# Changing an antibody against DNA phosphorothioation-associated protein 4

Target, DNA phosphorothioation-associated protein 4 from Gammaproteobacteria: MIDRVRKPEKFEGLLKQLKEEEKIFSSYKDILIFAACLAKSRQVREPFLKSSEPIPLHIFSGEFDMAVINAIAITEQNDYEIQFLSEENQERKIMIFEEYAAAGLQIIEDEVLSRGKSVLESFIELLADEEADKNLLGDISSLAY

Starting antibody Fv, with heavy (HC) and light (LC) chains each numbered sequentially: VH: EVQLVESGGGLVQPGGSLRLSCAASEFTFRIYNMSWVRQAPGKGLEWVSVILANGNIYYADSVKGRFTISRDSSKNTLYLQMNSLRAEDTAVYYCARGRHGRPFDYWGQGTLVTVSS VL: DIQMTQPPSPLFASVGDRVTITCRASQSISDSLAWYQQKPGKAPKLLIYKASNLHSGVPSRFSGSGSETEFTLTISSLQPDDFATYYCQQYKSYPLTFGQGTKVEIK

A model of the two together, with the target as the first chain:
């Protein structure tokens, strides 16, 4: 039960397009990691009910993958509570990641697929745009908007 | 291309009510911050209200208690219910999209509200 | 509330001029400052966000600088399309507030 990461059924086509057709990502796991980071930077999160084929959790085995999942979980619940990362809270931690990833997939669909350009060109523009935001991140915790 | 289209403006007497709508297309409304910004004829821009993607709502002091922002995500539509209208509410009302850290990256064409006897 | 102050309008300039528009905040807003361009009868367009980030599709002759309370918008070589009114806007705290605008007119 806590050995899988769900992905929204709604975005099965987008995931396939980014991985299989455009080959922008080499794995669905990498798409979800990217999408979750994007949505976290935008402070948006989306629950979903229907899942396509889930990804085994052990696929998220790298230090970076787990660091992203854990960082999102801590900042969402309590920025100061490291015990939230315990095994007891793993199901909630994974659900938080899934919901950020779902919101990120919606951002990608809106900003990459709807641009009237090639998917690759639109994705490069999204990356450049997010890189600019990241490079100028200062006191984000006190930003009202 | 992202489009925002305001409607519902018109002439109304002081003390009256009016409801503005903003229809959004080519993006998923709920994951962005949506604002109303107004501009009185010949004057500058004034922020009116925002509904954030997370649902939090804020108002300018000049409209608190009289205006209500809302959204219908199933219709991709933003609303502004304006009650107890005053002459100083006369303005072009724009809806504007934003995201955390970047306000008002897309604007509609505006709808004129005139409050006059 | 945070008041945003821009210099009096109009600002007269010629094509090819370097144009600098200032904006002052009544208290520190860090870098949470946006610039907008508005032409008569049209909606504003975002030029700069986070004091110095150029919004997508905005010509590179536009640049922004400053932090805390003092900000500038610079047009390195004014073009005919750049005659417009320019607004700064803070988004550090609510209420969100705009400067009164600076109109750039042909000399």
């Amino acid at each position: 039960m806590i050995d899988r990461v769900r992905k929204p059924e709604k975005f099965e086509g987008l995931l396939k397009q980014l991985k299989e057709e455009e080959k922008i990502f080499s794995s669905y796991k990498d798409i979800l990691i990217f999408a979750a980071c994007l949505a976290k930077s935008r402070q948006v999160r989306e629950p979903f009910l229907k899942s396509s084929e889930p990804i085994p959790l052990h696929i998220f085995s790298g230090e970076f993958d787990m660091a992203v999942i854990n960082a999102i979980a801590i900042t969402e619940q309590n920025d100061y509570e490291i015990q939230f990362l315990s095994e007891e809270n793993q199901e909630r931690k994974i659900m938080i990641f899934e919901e950020y990833a779902a919101a990120g997939l919606q951002i990608i669909e809106d900003e990459v697929l709807s641009r009237g350009k090639s998917v690759l060109e639109s994705f490069i523009e999204l990356l450049a745009d997010e890189e600019a935001d990241k490079n100028l991140l200062g006191d984000i915790s006190s930003l009202a908007y | 291309e992202v489009q925002l289209v305001e409607s519902g403006g018109g002439l109304v007497q002081p003390g009256g009510s009016l409801r503005l709508s903003c229809a959004a297309s080519e993006f998923t409304f709920r994951i962005y911050n949506m604002s109303w910004v107004r501009q009185a004829p010949g004057k500058g821009l004034e922020w009116v209200s925002v509904i954030l993607a997370n649902g939090n709502i804020y108002y300018a002091d000049s409209v608190k208690g009289r205006f209500t922002i809302s959204r219908d995500s199933s219709k991709n539509t933003l609303y502004l219910q304006m009650n107890s209208l005053r002459a100083e509410d006369t303005a072009v009302y724009y809806c504007a999209r934003g995201r955390h850290g970047r306000p008002f990256d897309y604007w509609g064409q505006g709808t004129l509200v005139t409050v006059s006897s | 509330d945070i008041q945003m102050t821009q210099p009096p309008s109009p600002l007269f300039a010629s094509v090819g001029d370097r144009v600098t528009i200032t904006c002052r905040a009544s208290q520190s807003i860090s870098d949470s400052l946006a610039w907008y361009q508005q032409k008569p009868g049209k909606a504003p367009k975002l030029l700069i966000y986070k004091a110095s980030n150029l919004h997508s599709g905005v010509p590179s002759r536009f640049s922004g600088s400053g932090s805390e309370t003092e900000f500038t918008l610079t047009i390195s070589s004014l073009q005919p399309d750049d005659f417009a009114t320019y607004y700064c806007q803070q988004y550090k705290s609510y209420p969100l507030t705009f400067g009164q605008g600076t109109k750039v007119e042909i000399k």

All structures and outcomes here are computed predictions, not measurements.

## Round 1: HC Thr28Ile, LC Tyr91His, LC Lys92Ser

HC Thr28 hydrogen-bonds to target Gln106 and Asp110. LC Tyr91 rests against target Leu143 and Tyr145, and LC Lys92 pairs with target Asp139. Do these changes help or hurt?

Result: They hurt predicted binding badly. No reliable complex emerges, and no single change can be blamed. The starting design remains the reference.

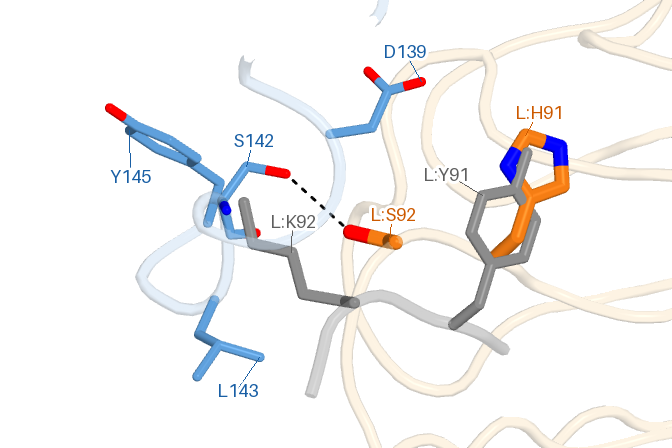
LC Lys92Ser and Tyr91His near target Asp139, Leu143 and Tyr145, with old side chains gray, new ones orange and target residues blue. Here and below, any dashes link polar atoms that lie close in one sampled model; the description keeps to bonds found in a majority of the models.

## Round 2: HC Tyr32Arg

HC Tyr32 hydrogen-bonds to target Glu111. What does arginine do to the interaction?

Result: It greatly loosens the predicted interaction, leaving the antibody's placement uncertain. A charge complementary to the glutamate apparently cannot replace tyrosine's ring and hydroxyl.

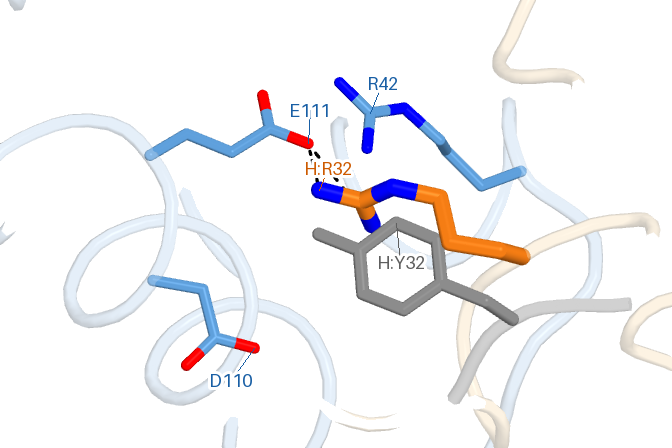
HC Tyr32Arg near target Arg42, Asp110 and Glu111.

## Round 3: HC Leu52Glu

HC Leu52 only grazes target Ala144. Will the glutamate variant bind worse?

Result: No, about equally in the prediction, so the reference stays. Glutamate finds no lasting partner, the antibody shifts, and some contacts with target Leu143 and Tyr145 disappear.

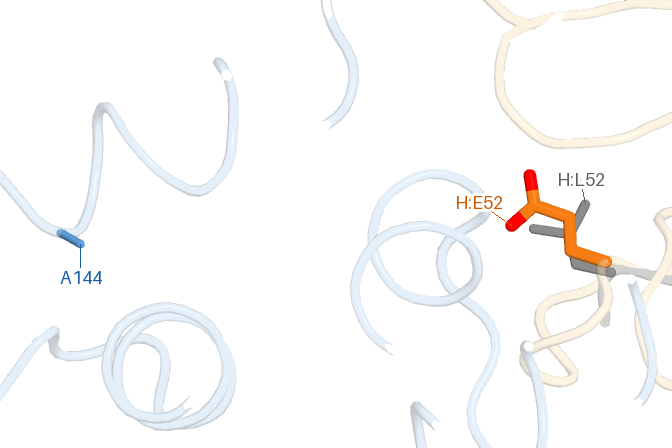
HC Leu52Glu near target Ala144.

## Round 4: HC Phe29Val

HC Phe29 makes no lasting target contact. With valine there, does the antibody hold on any differently?

Result: Yes, it is predicted to hold on better, and this becomes the reference. Valine also lacks a target partner, so contacts do not explain the gain.

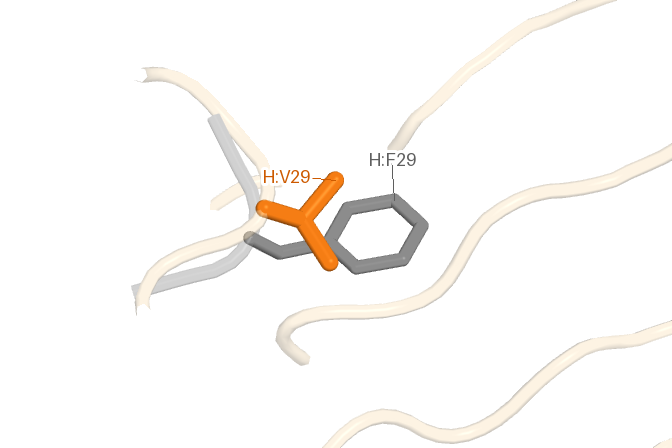
HC Phe29Val, with no target residue close enough to draw.

## Round 5: HC Arg30His, Arg99His, Arg102Lys, Asp105Asn

HC Arg30 forms a salt bridge with target Glu46. HC Arg99 bridges to target Asp129, Glu130 and Asp133 beside the target's positive Arg42. HC Arg102 shares both aspartates, while HC Asp105 has no target partner. Do the changes help or hurt?

Result: They help predicted binding, and all four enter the reference. HC His30 and His99 hydrogen-bond to target Glu46 and Arg42 respectively, and HC Lys102 pairs with target Asp129. Reduced repulsion may offset the lost salt bridges, but no change is tested alone.

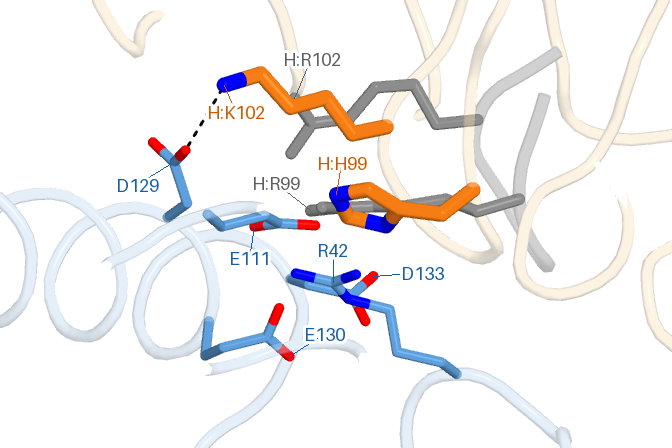
HC Arg99His and Arg102Lys near target Arg42, Asp129, Glu130 and Asp133.

## Round 6: HC Thr28Asp, HC Tyr32Trp, HC Tyr106His, LC Lys50His

HC Thr28 and Tyr32 together hold target Gln106, Asp110 and Glu111. HC Tyr106 brushes target Arg115, and LC Lys50 bonds to the target backbone at Ala132 and Asp133. What happens to the interaction?

Result: It loosens sharply in the prediction, with no dependable binding arrangement. Placing aspartate beside target Asp110 may contribute through repulsion.

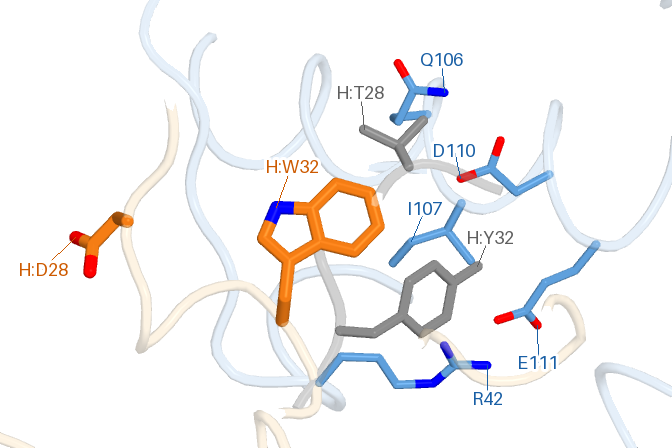
HC Tyr32Trp and Thr28Asp near target Gln106, Asp110 and Glu111.

## Round 7: HC Ile31Tyr, HC Gly101Ala, LC Tyr49Gln, LC Lys50Met

HC Ile31 lies against target Gln106 and Ile107, and HC Gly101 skims target Asp133. LC Tyr49 and Lys50 supply hydrogen bonds to target Asp129, Ala132 and Asp133. Will this variant bind worse?

Result: Yes, predicted binding is far worse, and the complex is uncertain. Methionine's inability to donate lysine's hydrogen bonds is one possible cause.

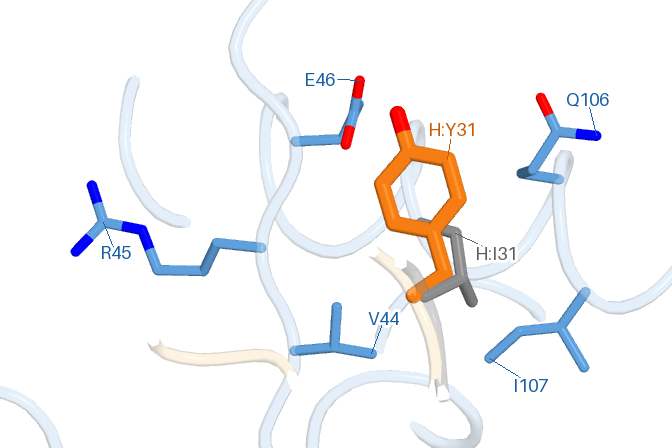
HC Ile31Tyr, overlaid on the reference pose, near target Val44, Gln106 and Ile107.

## Round 8: HC Phe27Tyr

HC Phe27 rests against target Asp110. With a hydroxyl added, does the antibody hold on differently?

Result: Yes, it loses much of its predicted hold. Tyrosine keeps that contact and HC Ile31 gains one with target Val44, so the contacts leave the loss unexplained.

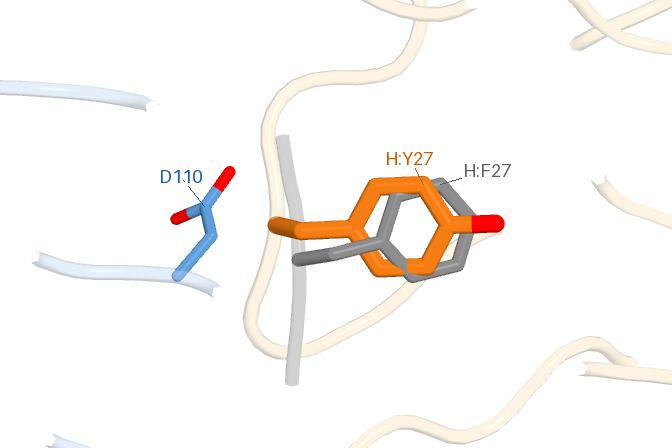
HC Phe27Tyr beside target Asp110.

## Round 9: HC Phe27Val, HC Gly101Tyr, LC Tyr49Phe

HC Phe27 touches target Asp110, HC Gly101 grazes target Asp133, and LC Tyr49 hydrogen-bonds to target Asp129. Do the changes help or hurt?

Result: They hurt predicted binding. HC Tyr101 gains hydrogen bonds to target Ser41 and Asp133, but HC Val27 scarcely reaches the target and HC His99 loses its bond to target Arg42. LC Phe49, lacking a hydroxyl, simply rests on target Ala132. These losses seem to outweigh the gains.

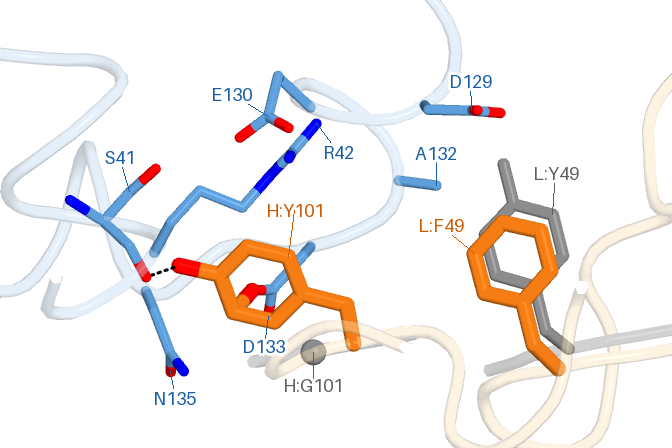
HC Gly101Tyr and LC Tyr49Phe near target Ser41, Asp129, Ala132 and Asp133.

## Round 10: HC Phe27Tyr, Tyr32Phe, Tyr106Phe

HC Phe27 meets target Asp110, HC Tyr32 bonds to target Glu111, and HC Tyr106 skims target Arg115. What does redistributing hydroxyls do to the interaction?

Result: It greatly loosens the modelled interaction, and no trustworthy placement remains. HC Phe27Tyr is already damaging alone, and removing the HC Tyr32 hydroxyl may add to that.

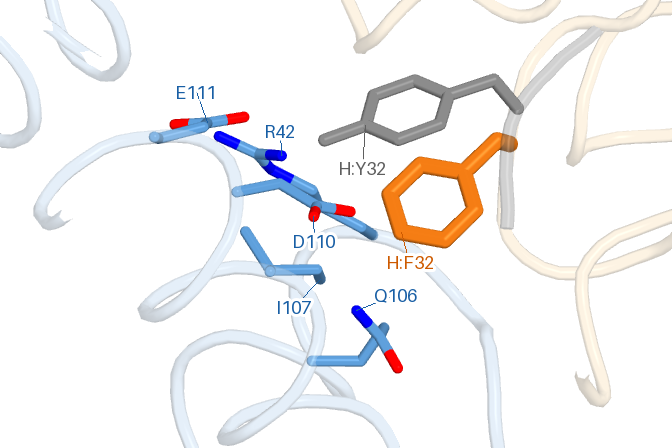
HC Tyr32Phe near target Asp110 and Glu111.

## Round 11: LC Asn53Thr

LC Asn53 sits against target Ala132. Will the threonine variant bind worse?

Result: No, predicted binding is about equal, and the reference stays. Threonine hardly reaches the alanine, suggesting that this contact matters little.

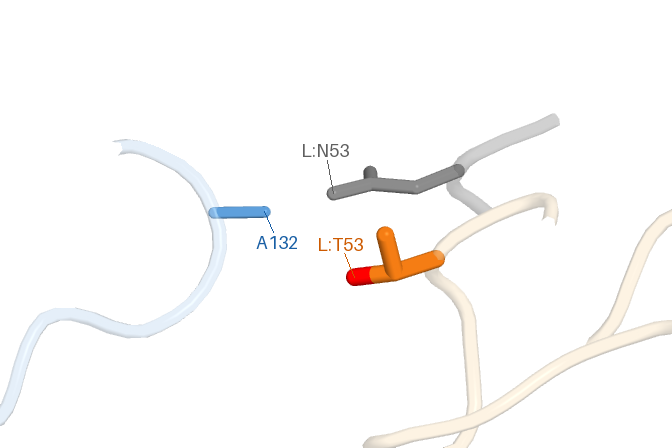
LC Asn53Thr beside target Ala132.

## Round 12: HC Phe27His, HC His99Tyr, HC His100Tyr, LC Asn53Glu

HC His99 and His100 hydrogen-bond to target Arg42 and Gln43 respectively. HC Phe27 touches target Asp110, and LC Asn53 touches target Ala132. Does the variant hold on differently?

Result: Yes, its predicted hold is far weaker. Packing persists, and HC Tyr100 bonds to the backbone of target Asp139. Both histidine hydrogen bonds disappear, however, which may contribute.

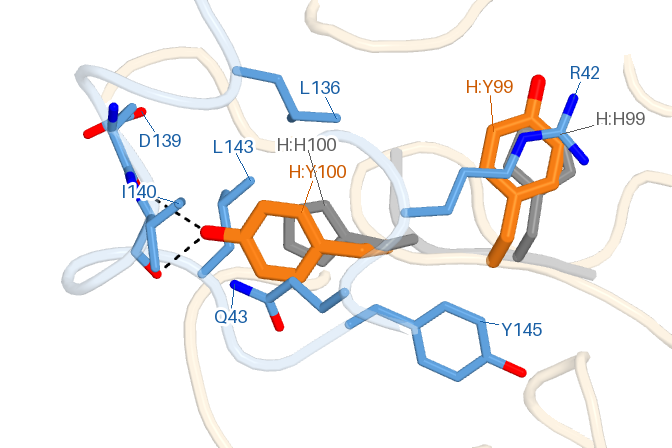
HC His100Tyr and His99Tyr near target Arg42, Gln43 and Asp139.

## Round 13: HC His30Arg, Ile31Tyr, Leu52Asn, Gly101Arg

HC His30 bonds to target Glu46, and HC Ile31 touches target Gln106 and Ile107. HC Leu52 and Gly101 make little or no contact. Do the changes help or hurt?

Result: They severely hurt predicted binding. HC Arg30 and Arg101 form salt bridges with target Glu46 and Glu130 respectively, but the antibody shifts and loses hydrogen bonds to target Arg42 and Gln43. Added bulk, or repulsion between HC Arg101 and target Arg42, may be responsible.

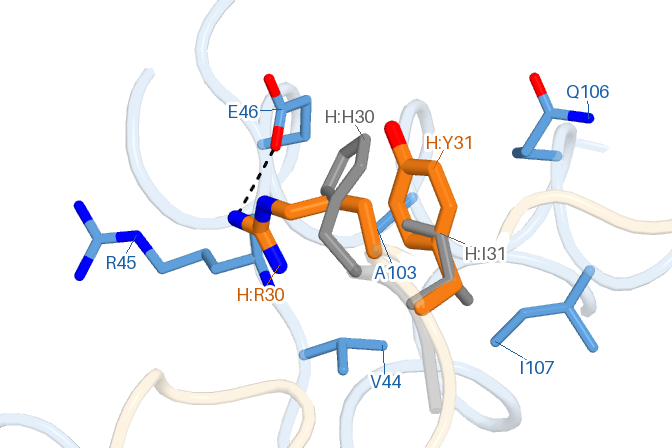
HC Ile31Tyr and His30Arg near target Glu46, Gln106 and Ile107.

## Round 14: HC Phe27Leu, HC Tyr32His, HC Tyr106Ile, LC Tyr49Arg

HC Phe27 and Tyr32 cover target Asp110 and Glu111, HC Tyr106 brushes target Arg115, and LC Tyr49 bonds to target Asp129. What happens to the interaction?

Result: It loosens greatly in the prediction, and the antibody shifts. HC His32 bonds to target Asp110, but hydrogen bonds to target Glu111 and Asp129 are lost. The original rings probably fit this surface better.

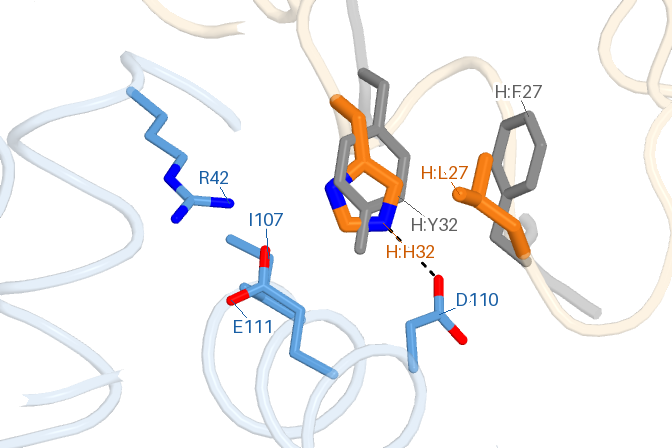
HC Tyr32His and Phe27Leu near target Asp110 and Glu111.

## Round 15: HC Thr28Asn, Ile31Val, Gly101Phe, Lys102Gln

HC Thr28 and Ile31 meet the target helix around Gln106. HC Gly101 grazes target Asp133, and HC Lys102 pairs with target Asp129. Will this variant bind worse?

Result: Yes, far worse by prediction, with no convincing complex. Neutral glutamine cannot keep the salt bridge, one of several possible causes.

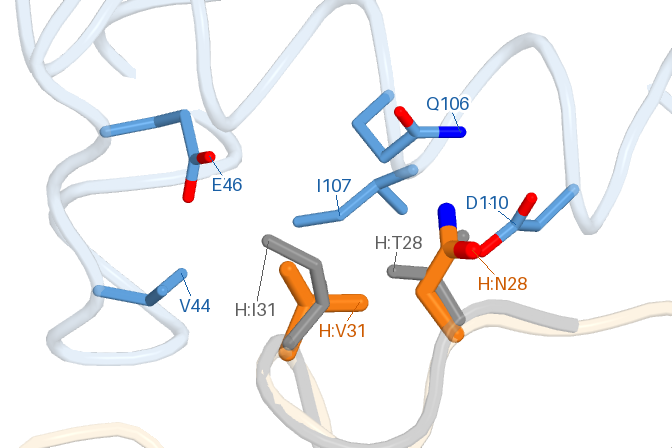
HC Ile31Val and Thr28Asn, overlaid on the reference pose, near target Gln106, Ile107 and Asp110.

## Round 16: HC His99Lys, His100Lys, Gly101Arg, Phe104Leu

HC His99 and His100 bond to target Arg42 and Gln43, while HC Gly101 and Phe104 make little or no contact. Does the variant hold on differently?

Result: Yes, its predicted hold falls steeply despite new salt bridges to target Glu111, Asp129 and Asp139. Losing the histidine bonds and clustering positive charges near target Arg42 may cost more than those bridges return.

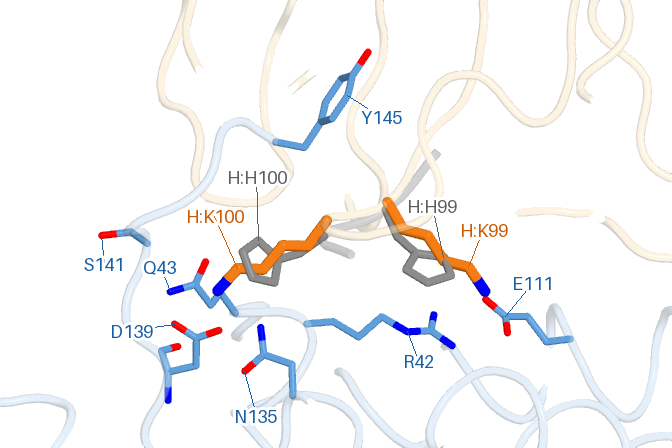
HC His100Lys and His99Lys near target Arg42, Gln43, Glu111 and Asp139.

## Round 17: HC Glu26Asn, Ala53Pro, His99Arg

HC Glu26 skims target Asp110 and Ser114, HC Ala53 touches target Val44, and HC His99 bonds to target Arg42. Do the changes help or hurt?

Result: They help predicted binding, and all three enter the reference. HC Arg99 regains salt bridges to target Asp129, Glu130 and Asp133, and HC Pro53 and Ile31 both meet target Val44. Proline may stiffen its loop, and HC Asn26 removes a negative charge near target Asp110, but the contributions cannot be separated.

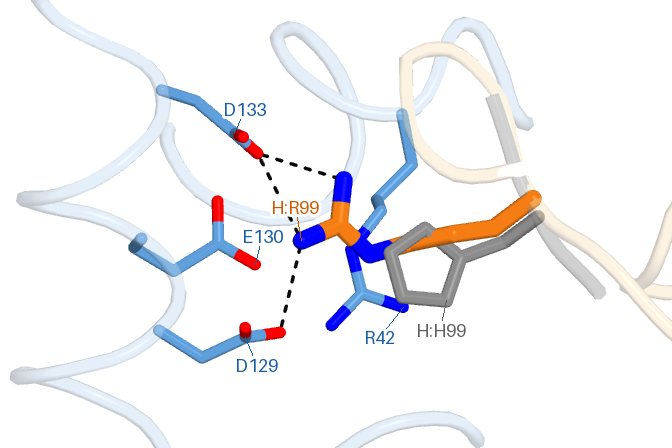
HC His99Arg near target Arg42, Asp129, Glu130 and Asp133.

## HC Glu26Asn, Phe29Val, Arg30His, Ala53Pro, Arg102Lys and Asp105Asn together

The round 17 design is the best overall, with a confidently modelled interface and far better predicted binding than the start. It carries these six changes, with HC position 99 back at arginine.

Its sequence: VH: EVQLVESGGGLVQPGGSLRLSCAASNFTVHIYNMSWVRQAPGKGLEWVSVILPNGNIYYADSVKGRFTISRDSSKNTLYLQMNSLRAEDTAVYYCARGRHGKPFNYWGQGTLVTVSS VL: DIQMTQPPSPLFASVGDRVTITCRASQSISDSLAWYQQKPGKAPKLLIYKASNLHSGVPSRFSGSGSETEFTLTISSLQPDDFATYYCQQYKSYPLTFGQGTKVEIK

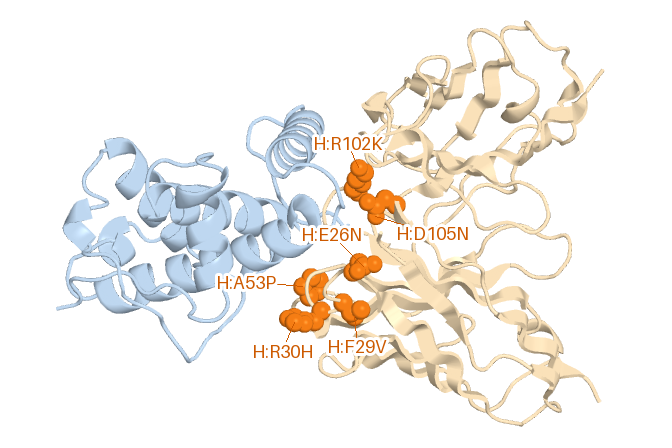
The whole final complex, with the target pale blue, the antibody pale orange and side chains that differ from the start as orange spheres.

## What this target wants

At the target helix bearing Gln106, Asp110 and Glu111, the predictions favor packing from HC Phe27 and Ile31 and hydrogen-bonding hydroxyls on HC Thr28 and Tyr32. Valine is preferred to phenylalanine at HC position 29, even without direct contact.

The target's acidic patch of Asp129, Glu130 and Asp133 suits positive HC Arg99 and Lys102, supported by the hydroxyl of LC Tyr49. HC His100 bonds to target Gln43, while target Tyr145 nestles among aromatic and nonpolar side chains, including HC Pro103, HC Phe104, LC Tyr91 and LC Leu96.

The predictions argue most directly against HC Phe27Tyr and Tyr32Arg, each very costly alone. Enlarging HC Gly101 or replacing HC Thr28, Ile31 or His100 also accompanies weaker predicted binding, though only in combinations. Extra salt bridges do not by themselves ensure a better design.